Q: What is the target?

A: It is a Tn5 transposase dimerisation domain-containing protein from the Terrabacteria group, possibly just one domain of it. The site is largely helical, with hydrophobic side chains alongside polar and charged ones.

Q: Here is the target sequence: MRPEQPCSIALETDEWQALAAVHLQTTHLPRTPPSLRDAMRWIGQLGGFLARTGDGDPGVKVLWQGFQRLHNLTIMWRLARGT

The starting binder is this nanobody: QVQLQESGGGLVQAGGSLRLSCAASERLDLRYFVGWFRQGPGKEREFAAAISLILDSTYYADSVKGRFTISRDNDKNTVYLQMNSLKPDDTAVYYCAALRLPYGYDYNSPSSYAYWGQGTQVTVSS

Here is the predicted structure of the unmutated complex.
């Protein structure tokens, strides 16, 4: 895993924007993608990962649930932001 | 469309080693799991090993733990299965398979994998 690399190595632009918008609770997003480590933890949170201080990375089932939710959020993000 | 091709099968004596390769037709992104399944004579296809590209985690069936090692080479789009201390019971056709989050997550289950190779025969003699 390359935790310090930008999450764009694993996520499309719309996906990480939707993820960041939900996590940060704003549509005013930074221009650069978050790190892969942050994105994975945020996806894990969508899937039920607590992300407390000292927690490791999310597991397979939690990431699967998080990616399913991210898929739906990305659809809504695309609809809300463009035609 | 990902295409997978296994290689490295063959005949080997018990106690020997083989290394299987699974070459992907294109670079697999980090959402993929690559798994190895095997089907022995008269048996169902069963899970042997898997690697998560995003977690860098490896998973093994109990029957192969400590003897088999799954690894990858990102530069060559290739996943390997190093099989040591081979036994006659390891005789099977070995299949490489890939799944991508979130379409599947259960790396133990063949039904979670969308892409399959054609298989390579491994035969372990007494």
């Amino acid at each position: 895993m390359r935790p310090e690399q930008p999450c764009s190595i694993a996520l499309e632009t719309d996906e990480w924007q939707a993820l960041a918008a939900v996590h940060l609770q704003t549509t005013h997003l930074p221009r650069t993608p978050p790190s892969l480590r942050d994105a994975m933890r945020w996806i894990g949170q969508l899937g039920g990962f607590l992300a407390r201080t000292g927690d490791g990375d999310p597991g397979v089932k939690v990431l699967w649930q998080g990616f399913q939710r991210l898929h739906n959020l990305t659809i809504m993000w695309r609809l809300a932001r463009g035609t | 469309q990902v295409q997978l091709q296994e290689s490295g099968g063959g005949l080997v004596q018990a106690g020997g080693s083989l290394r299987l390769s699974c070459a992907a037709s294109e670079r697999l992104d980090l959402r993929y799991f690559v798994g190895w399944f095997r089907q022995g004579p008269g048996k169902e296809r069963e899970f042997a090993a898997a690697i998560s590209l995003i977690l860098d985690s490896t998973y093994y069936a109990d029957s192969v733990k400590g003897r088999f090692t799954i690894s990858r080479d990102n530069d060559k789009n290739t996943v390997y299965l190093q099989m040591n201390s081979l036994k006659p019971d390891d005789t099977a056709v070995y299949y490489c398979a890939a799944l991508r989050l979130p379409y599947g997550y259960d790396y133990n289950s063949p039904s979670s994998y969308a892409y399959w190779g054609q298989g390579t025969q491994v035969t372990v003699s007494s």

How should I read the comparisons?

A: All structures and binding outcomes here come from computation, not experiment. Each variant changes the binder and is compared with the running best, initially the starting design. Numbering is sequential along each chain, with no antibody scheme.

Q: What does Y103→R in CDR3 do?

A: Predicted binding is about the same. Neither tyrosine nor arginine keeps a steady hold on the target here, and the change is not kept.

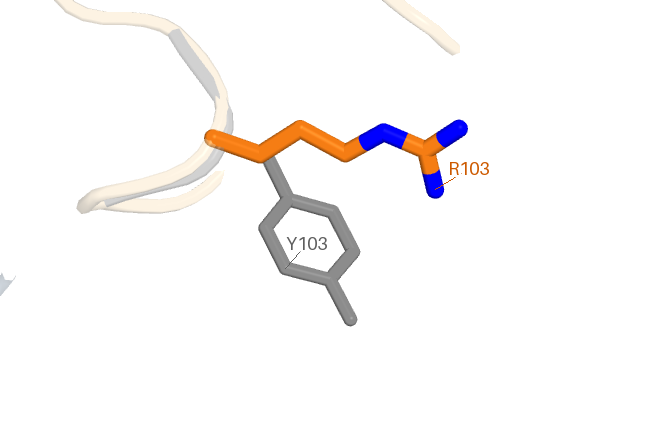
Y103→R is shown with the old side chain gray and the new orange; target residues, blue in close-ups, are too distant to appear. Throughout, dashed lines are the polar contacts of just the one model drawn; some don't hold up in repeat predictions, and the text doesn't count them.

Q: And G104→I, next door?

A: It underperforms in silico. Glycine only grazes target W64, and with isoleucine the binder has no reliable modelled placement. The loop may need glycine's small size or backbone freedom, and G104 stays.

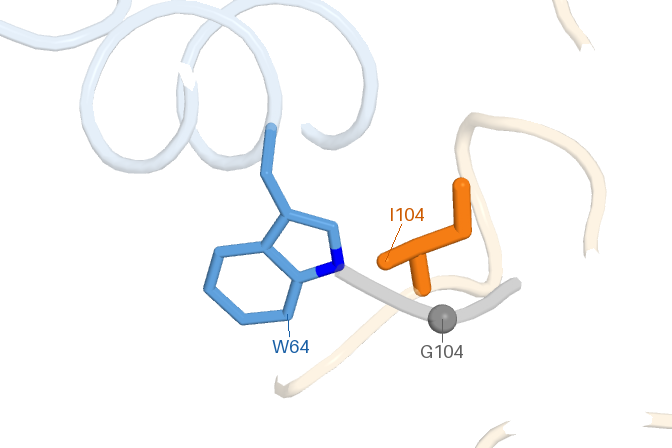
G104→I is shown with target W64.

Q: How does Y107→R in CDR3 fare?

A: Predicted affinity falls, so tyrosine stays. Its ring rests against target V60, a hydrophobic partner that probably suits a charged arginine poorly, though the variant's pose is too uncertain to show this.

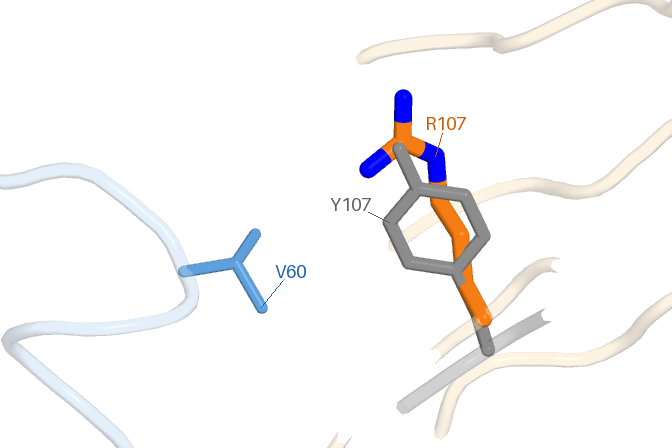
Y107→R appears beside target V60.

Q: What about F33→I in CDR1?

A: It performs comparably in silico and is not adopted. Isoleucine preserves phenylalanine's hydrophobic contact with target V60, although binder D56 and Y105 stop pressing against target M1 and V60, respectively.

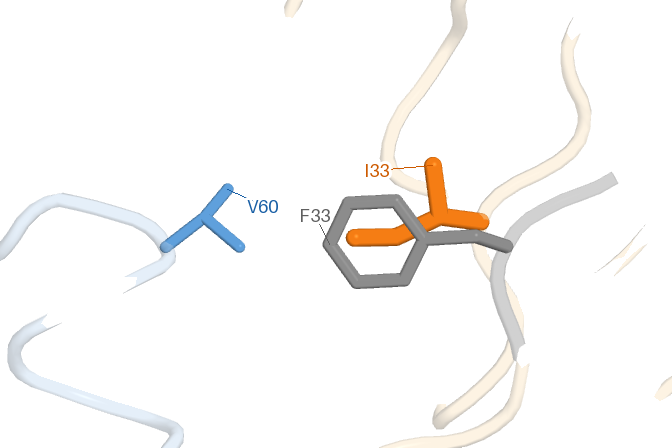
F33→I is drawn with target V60.

Q: What happens with Y59→Q in CDR2?

A: Predicted binding is weaker, so Y59 remains. Tyrosine only brushes target V60, yet glutamine leaves the binder without a dependable pose. So faint a contact does not explain the loss.

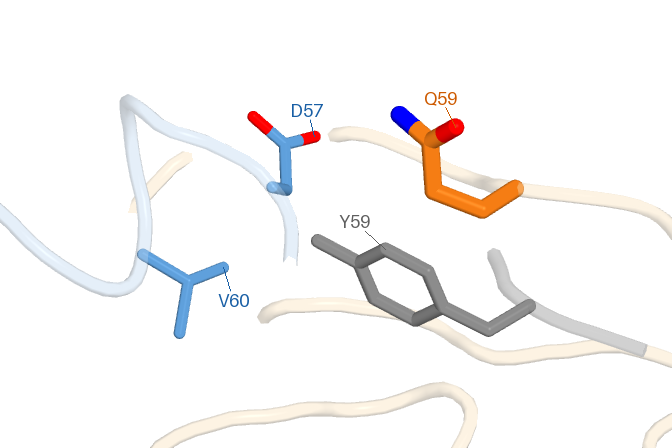
Y59→Q is shown with target D57 and V60.

Q: And Y105→W in CDR3?

A: Predicted affinity holds level, and the running best stands. Tyrosine lies against target V60, K61 and W64, whereas tryptophan keeps only W64. The larger ring brings no evident benefit.

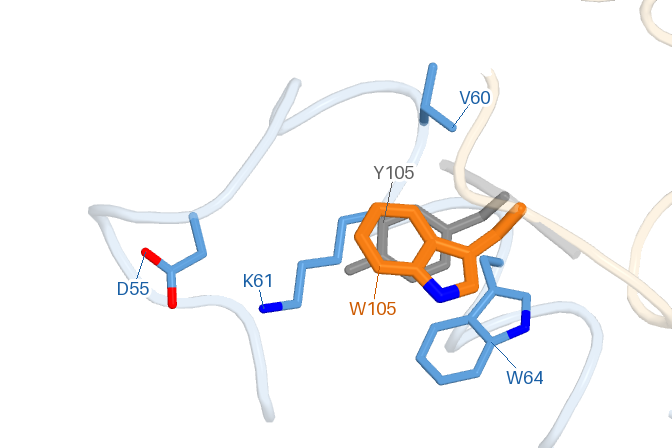
Y105→W appears with target D55, V60, K61 and W64.

Q: How about I54→M in CDR2?

A: The variant roughly ties in silico and is set aside. Isoleucine meets target M40 and F67, and flexible methionine also reaches target L63. Binder D56 loses its packing against target M1, perhaps offsetting that gain.

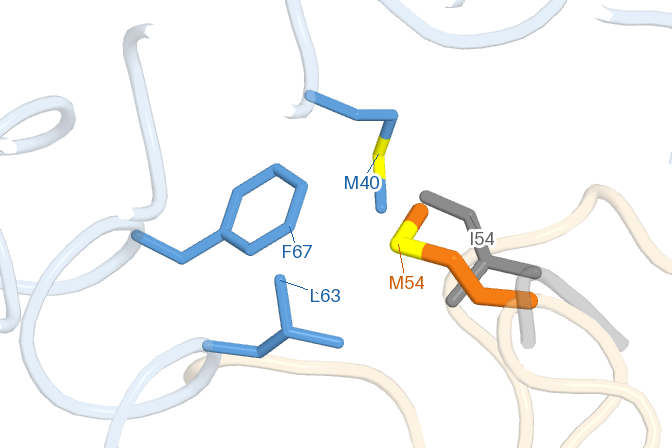
I54→M is drawn with target M40, L63 and F67.

Q: What does N108→S in CDR3 do?

A: Predicted binding is essentially unchanged, and N108 stays. Neither polar side chain engages the target consistently. Binder Y105 slips off target V60 at no apparent cost.

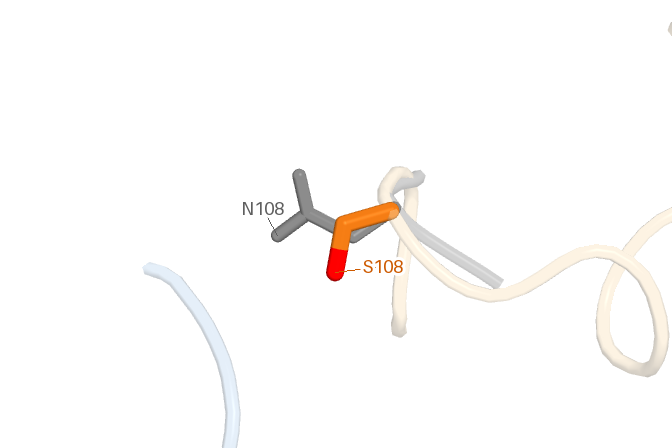
N108→S is shown with no target residue near enough to draw.

Q: What about F33→T in CDR1?

A: Predicted affinity is about level, and the change is not kept. The small, polar threonine gives up the contact with target V60, and binder D56 loses its hydrogen bond to the backbone of target M1. This design seems to depend little on either.

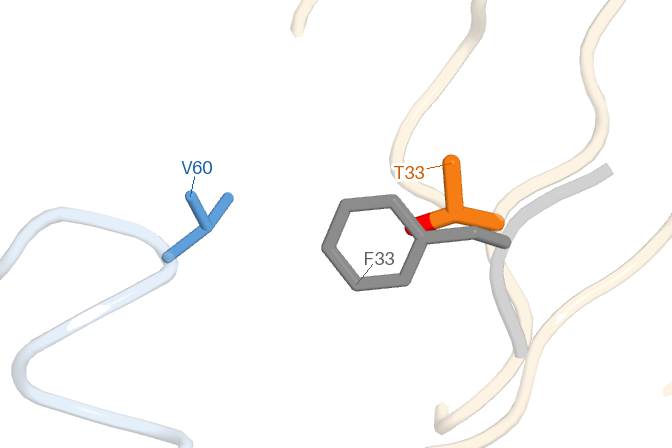
F33→T appears with target V60.

Q: And R31→N, also in CDR1?

A: This variant underperforms in silico, so R31 stays. Arginine forms a salt bridge with target E15 and leans on target F67, while asparagine yields no trustworthy pose. Being short and neutral, it probably cannot replace those interactions.

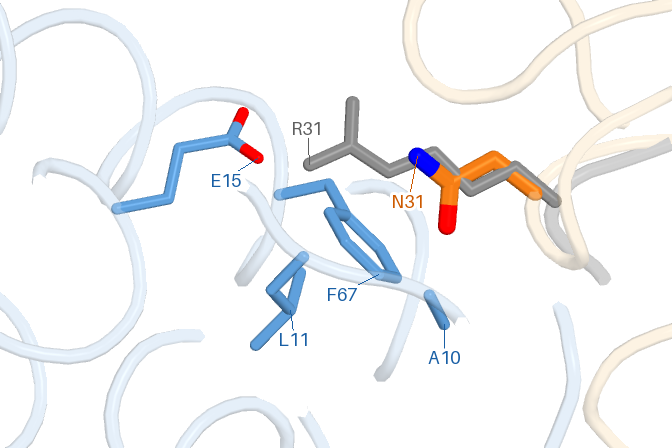
R31→N is shown with target A10, L11, E15 and F67.

Q: How does Y105→G in CDR3 fare?

A: Predicted affinity rises, making this the running best. The ring's contacts with target V60, K61 and W64 give way to a hydrogen bond from glycine's backbone to W64. Binder F33 and L99 now also meet that tryptophan, and binder R31 gains a hydrogen bond to the backbone of target A10.

In exchange, binder P102 loses its backbone hydrogen bond to target W64, and binder D56 its packing against target M1. Since tryptophan at this position is neutral in effect, removing the bulk may be what lets the loop settle around target W64.

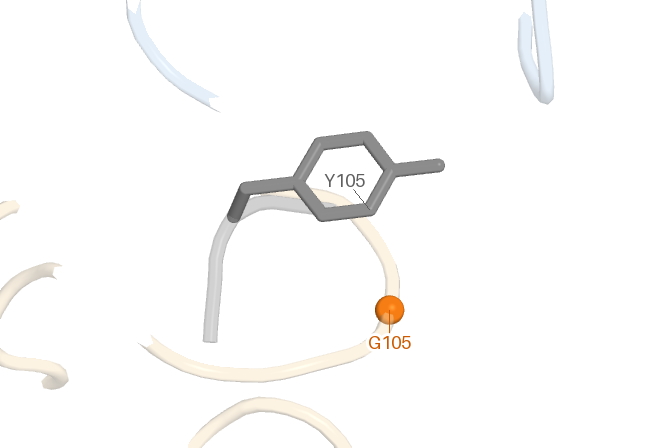
Y105→G is shown with the old binder laid onto the new pose and no target residue near enough to draw.

Q: What does Y103→R do with G105 in place?

A: Predicted binding is far stronger, and R103 joins the running best. Both tyrosine and arginine hydrogen-bond through their backbone to target W64 and Q68, so the contacts do not explain the gain. The same change makes no clear difference in the starting design, which suggests that its value depends on the loop arrangement G105 allows.

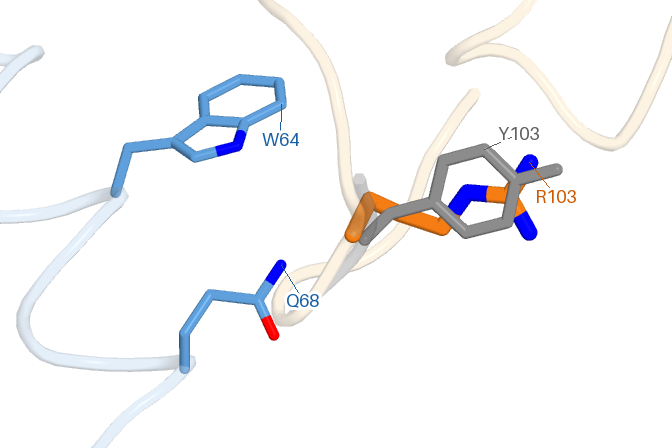
Y103→R appears with target W64 and Q68.

Q: And F33→T on this background?

A: Predicted affinity falls, so F33 stays. Phenylalanine now touches both target V60 and W64, while threonine holds neither. Binder G105 also loses its hydrogen bond to target W64, although binder I54 gains contact with target F67. The ring, dispensable earlier, seems to matter once it helps enclose the tryptophan.

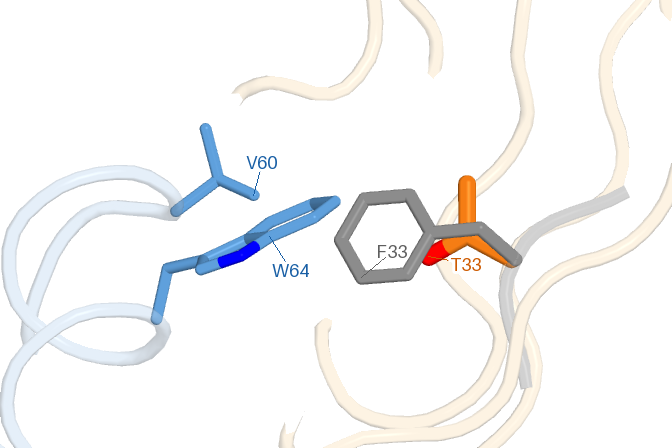
F33→T is drawn with target V60 and W64.

Q: What happens with Y59→T in CDR2?

A: It underperforms in silico and is dropped. Tyrosine now sits against target V60, as does threonine, but nearby contacts shift. Binder L55 trades target V60 and L63 for M40, and binder I54 picks up target A10 and L36. Together with the glutamine result, this suggests the ring helps position CDR2.

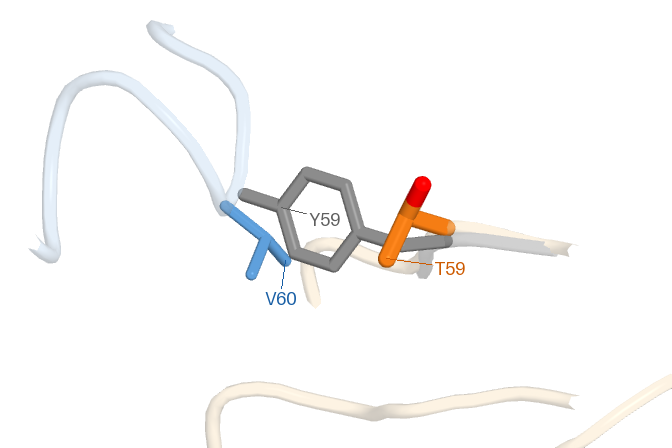
Y59→T is shown with target V60, the old binder laid onto the new pose.

Q: How about G104→N in CDR3?

A: Predicted binding is far weaker, and glycine remains. It only skims target W64 and Q68, whereas asparagine adds a hydrogen bond to Q68. As with isoleucine, a side chain here may distort the loop, costing more than the new bond returns.

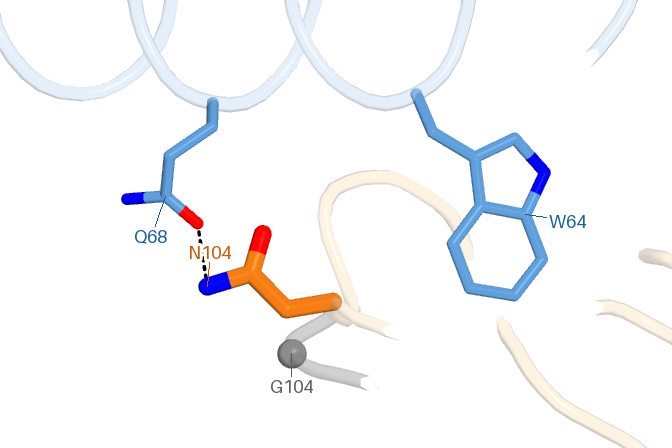
G104→N appears with target W64 and Q68.

Q: What does P102→L in CDR3 do?

A: Predicted affinity falls sharply, so the change is discarded. Proline nestles against target F67, Q68 and H71, and the leucine variant cannot be placed with confidence. Leucine is hydrophobic too, but lacks the ring that probably holds this backbone in shape.

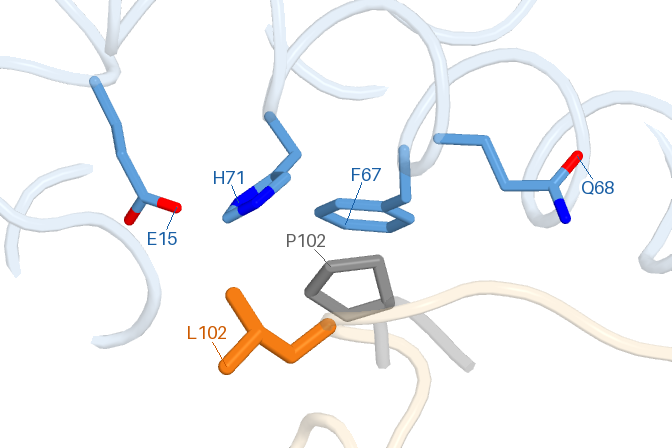
P102→L is drawn with target E15, F67, Q68 and H71.

Q: And P102→Y?

A: It underperforms by a wide margin in silico, and P102 stays. Of proline's target partners, tyrosine only brushes Q68. The hydrogen bonds from binder R31 to target A10 and from binder R103 to target Q68 also disappear. Both replacements point to a need for proline's compact, rigid shape.

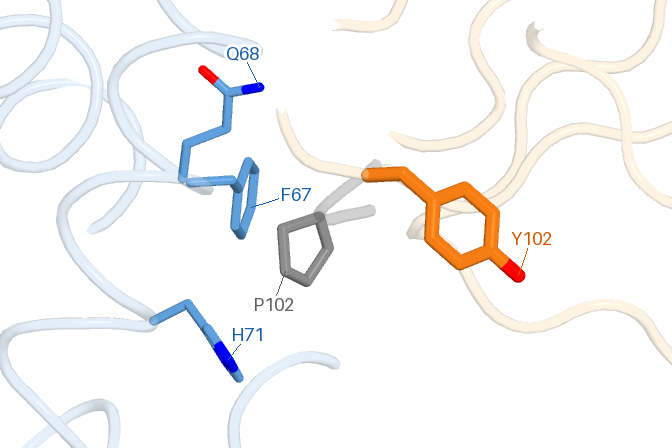
P102→Y is shown with target F67, Q68 and H71.

Q: How does D106→F in CDR3 fare?

A: It outperforms the running best in silico and takes its place. Aspartate hardly reaches target W64, while phenylalanine lies against target V60, K61 and W64, the residues binder Y105 covers in the starting design. An aromatic ring plausibly suits valine, tryptophan and lysine's hydrocarbon stem better than a short carboxylate does.

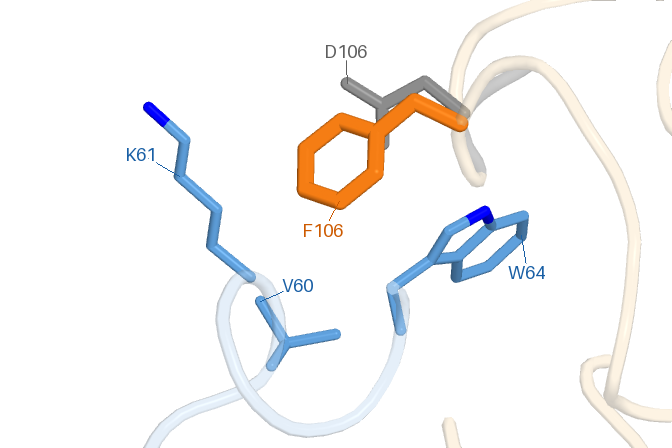
D106→F appears with target V60, K61 and W64.

Q: Which design is best overall?

A: The one carrying Y105→G, Y103→R and D106→F. Its predicted binding is far stronger than the starting design's, and its interface is modelled with confidence. Its sequence is: QVQLQESGGGLVQAGGSLRLSCAASERLDLRYFVGWFRQGPGKEREFAAAISLILDSTYYADSVKGRFTISRDNDKNTVYLQMNSLKPDDTAVYYCAALRLPRGGFYNSPSSYAYWGQGTQVTVSS

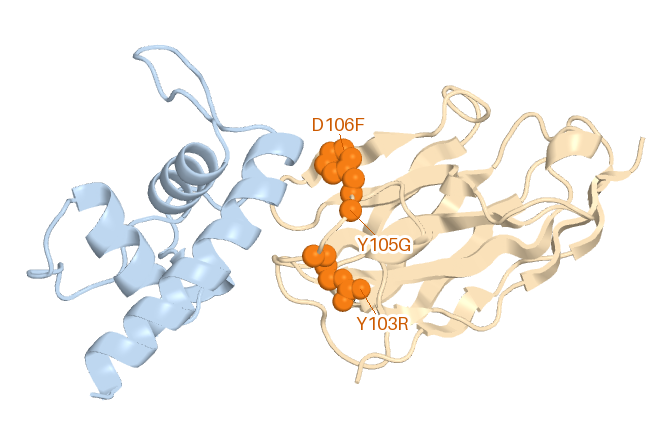
The whole final complex is shown with the target pale blue, the binder pale orange and the side chains that differ from the start as orange spheres.

Q: What does this target want from a binder?

A: The predictions favor hydrophobic, mostly aromatic cover over target V60 and W64. Binder F33, F106 and Y107 touch both, with binder L55 and Y59 on the valine and L99 and L101 on the tryptophan. Elsewhere, binder L30 meets target I9 and A10, binder I54 meets target M40, and the long, positive binder R31 pairs with target E15.

In CDR3, they favor proline at 102 against target F67, Q68 and H71, arginine at 103, and glycines at 104 and 105, with the loop's backbone supplying hydrogen bonds to target W64 and Q68.

They disfavor bulky replacements for binder P102, side chains at 104, a short neutral residue at 31, and polar replacements for the rings at 59, 107 and, once the loop is rearranged, 33. A change with no predicted effect on one background can matter on another, so it deserves another look when the interface shifts.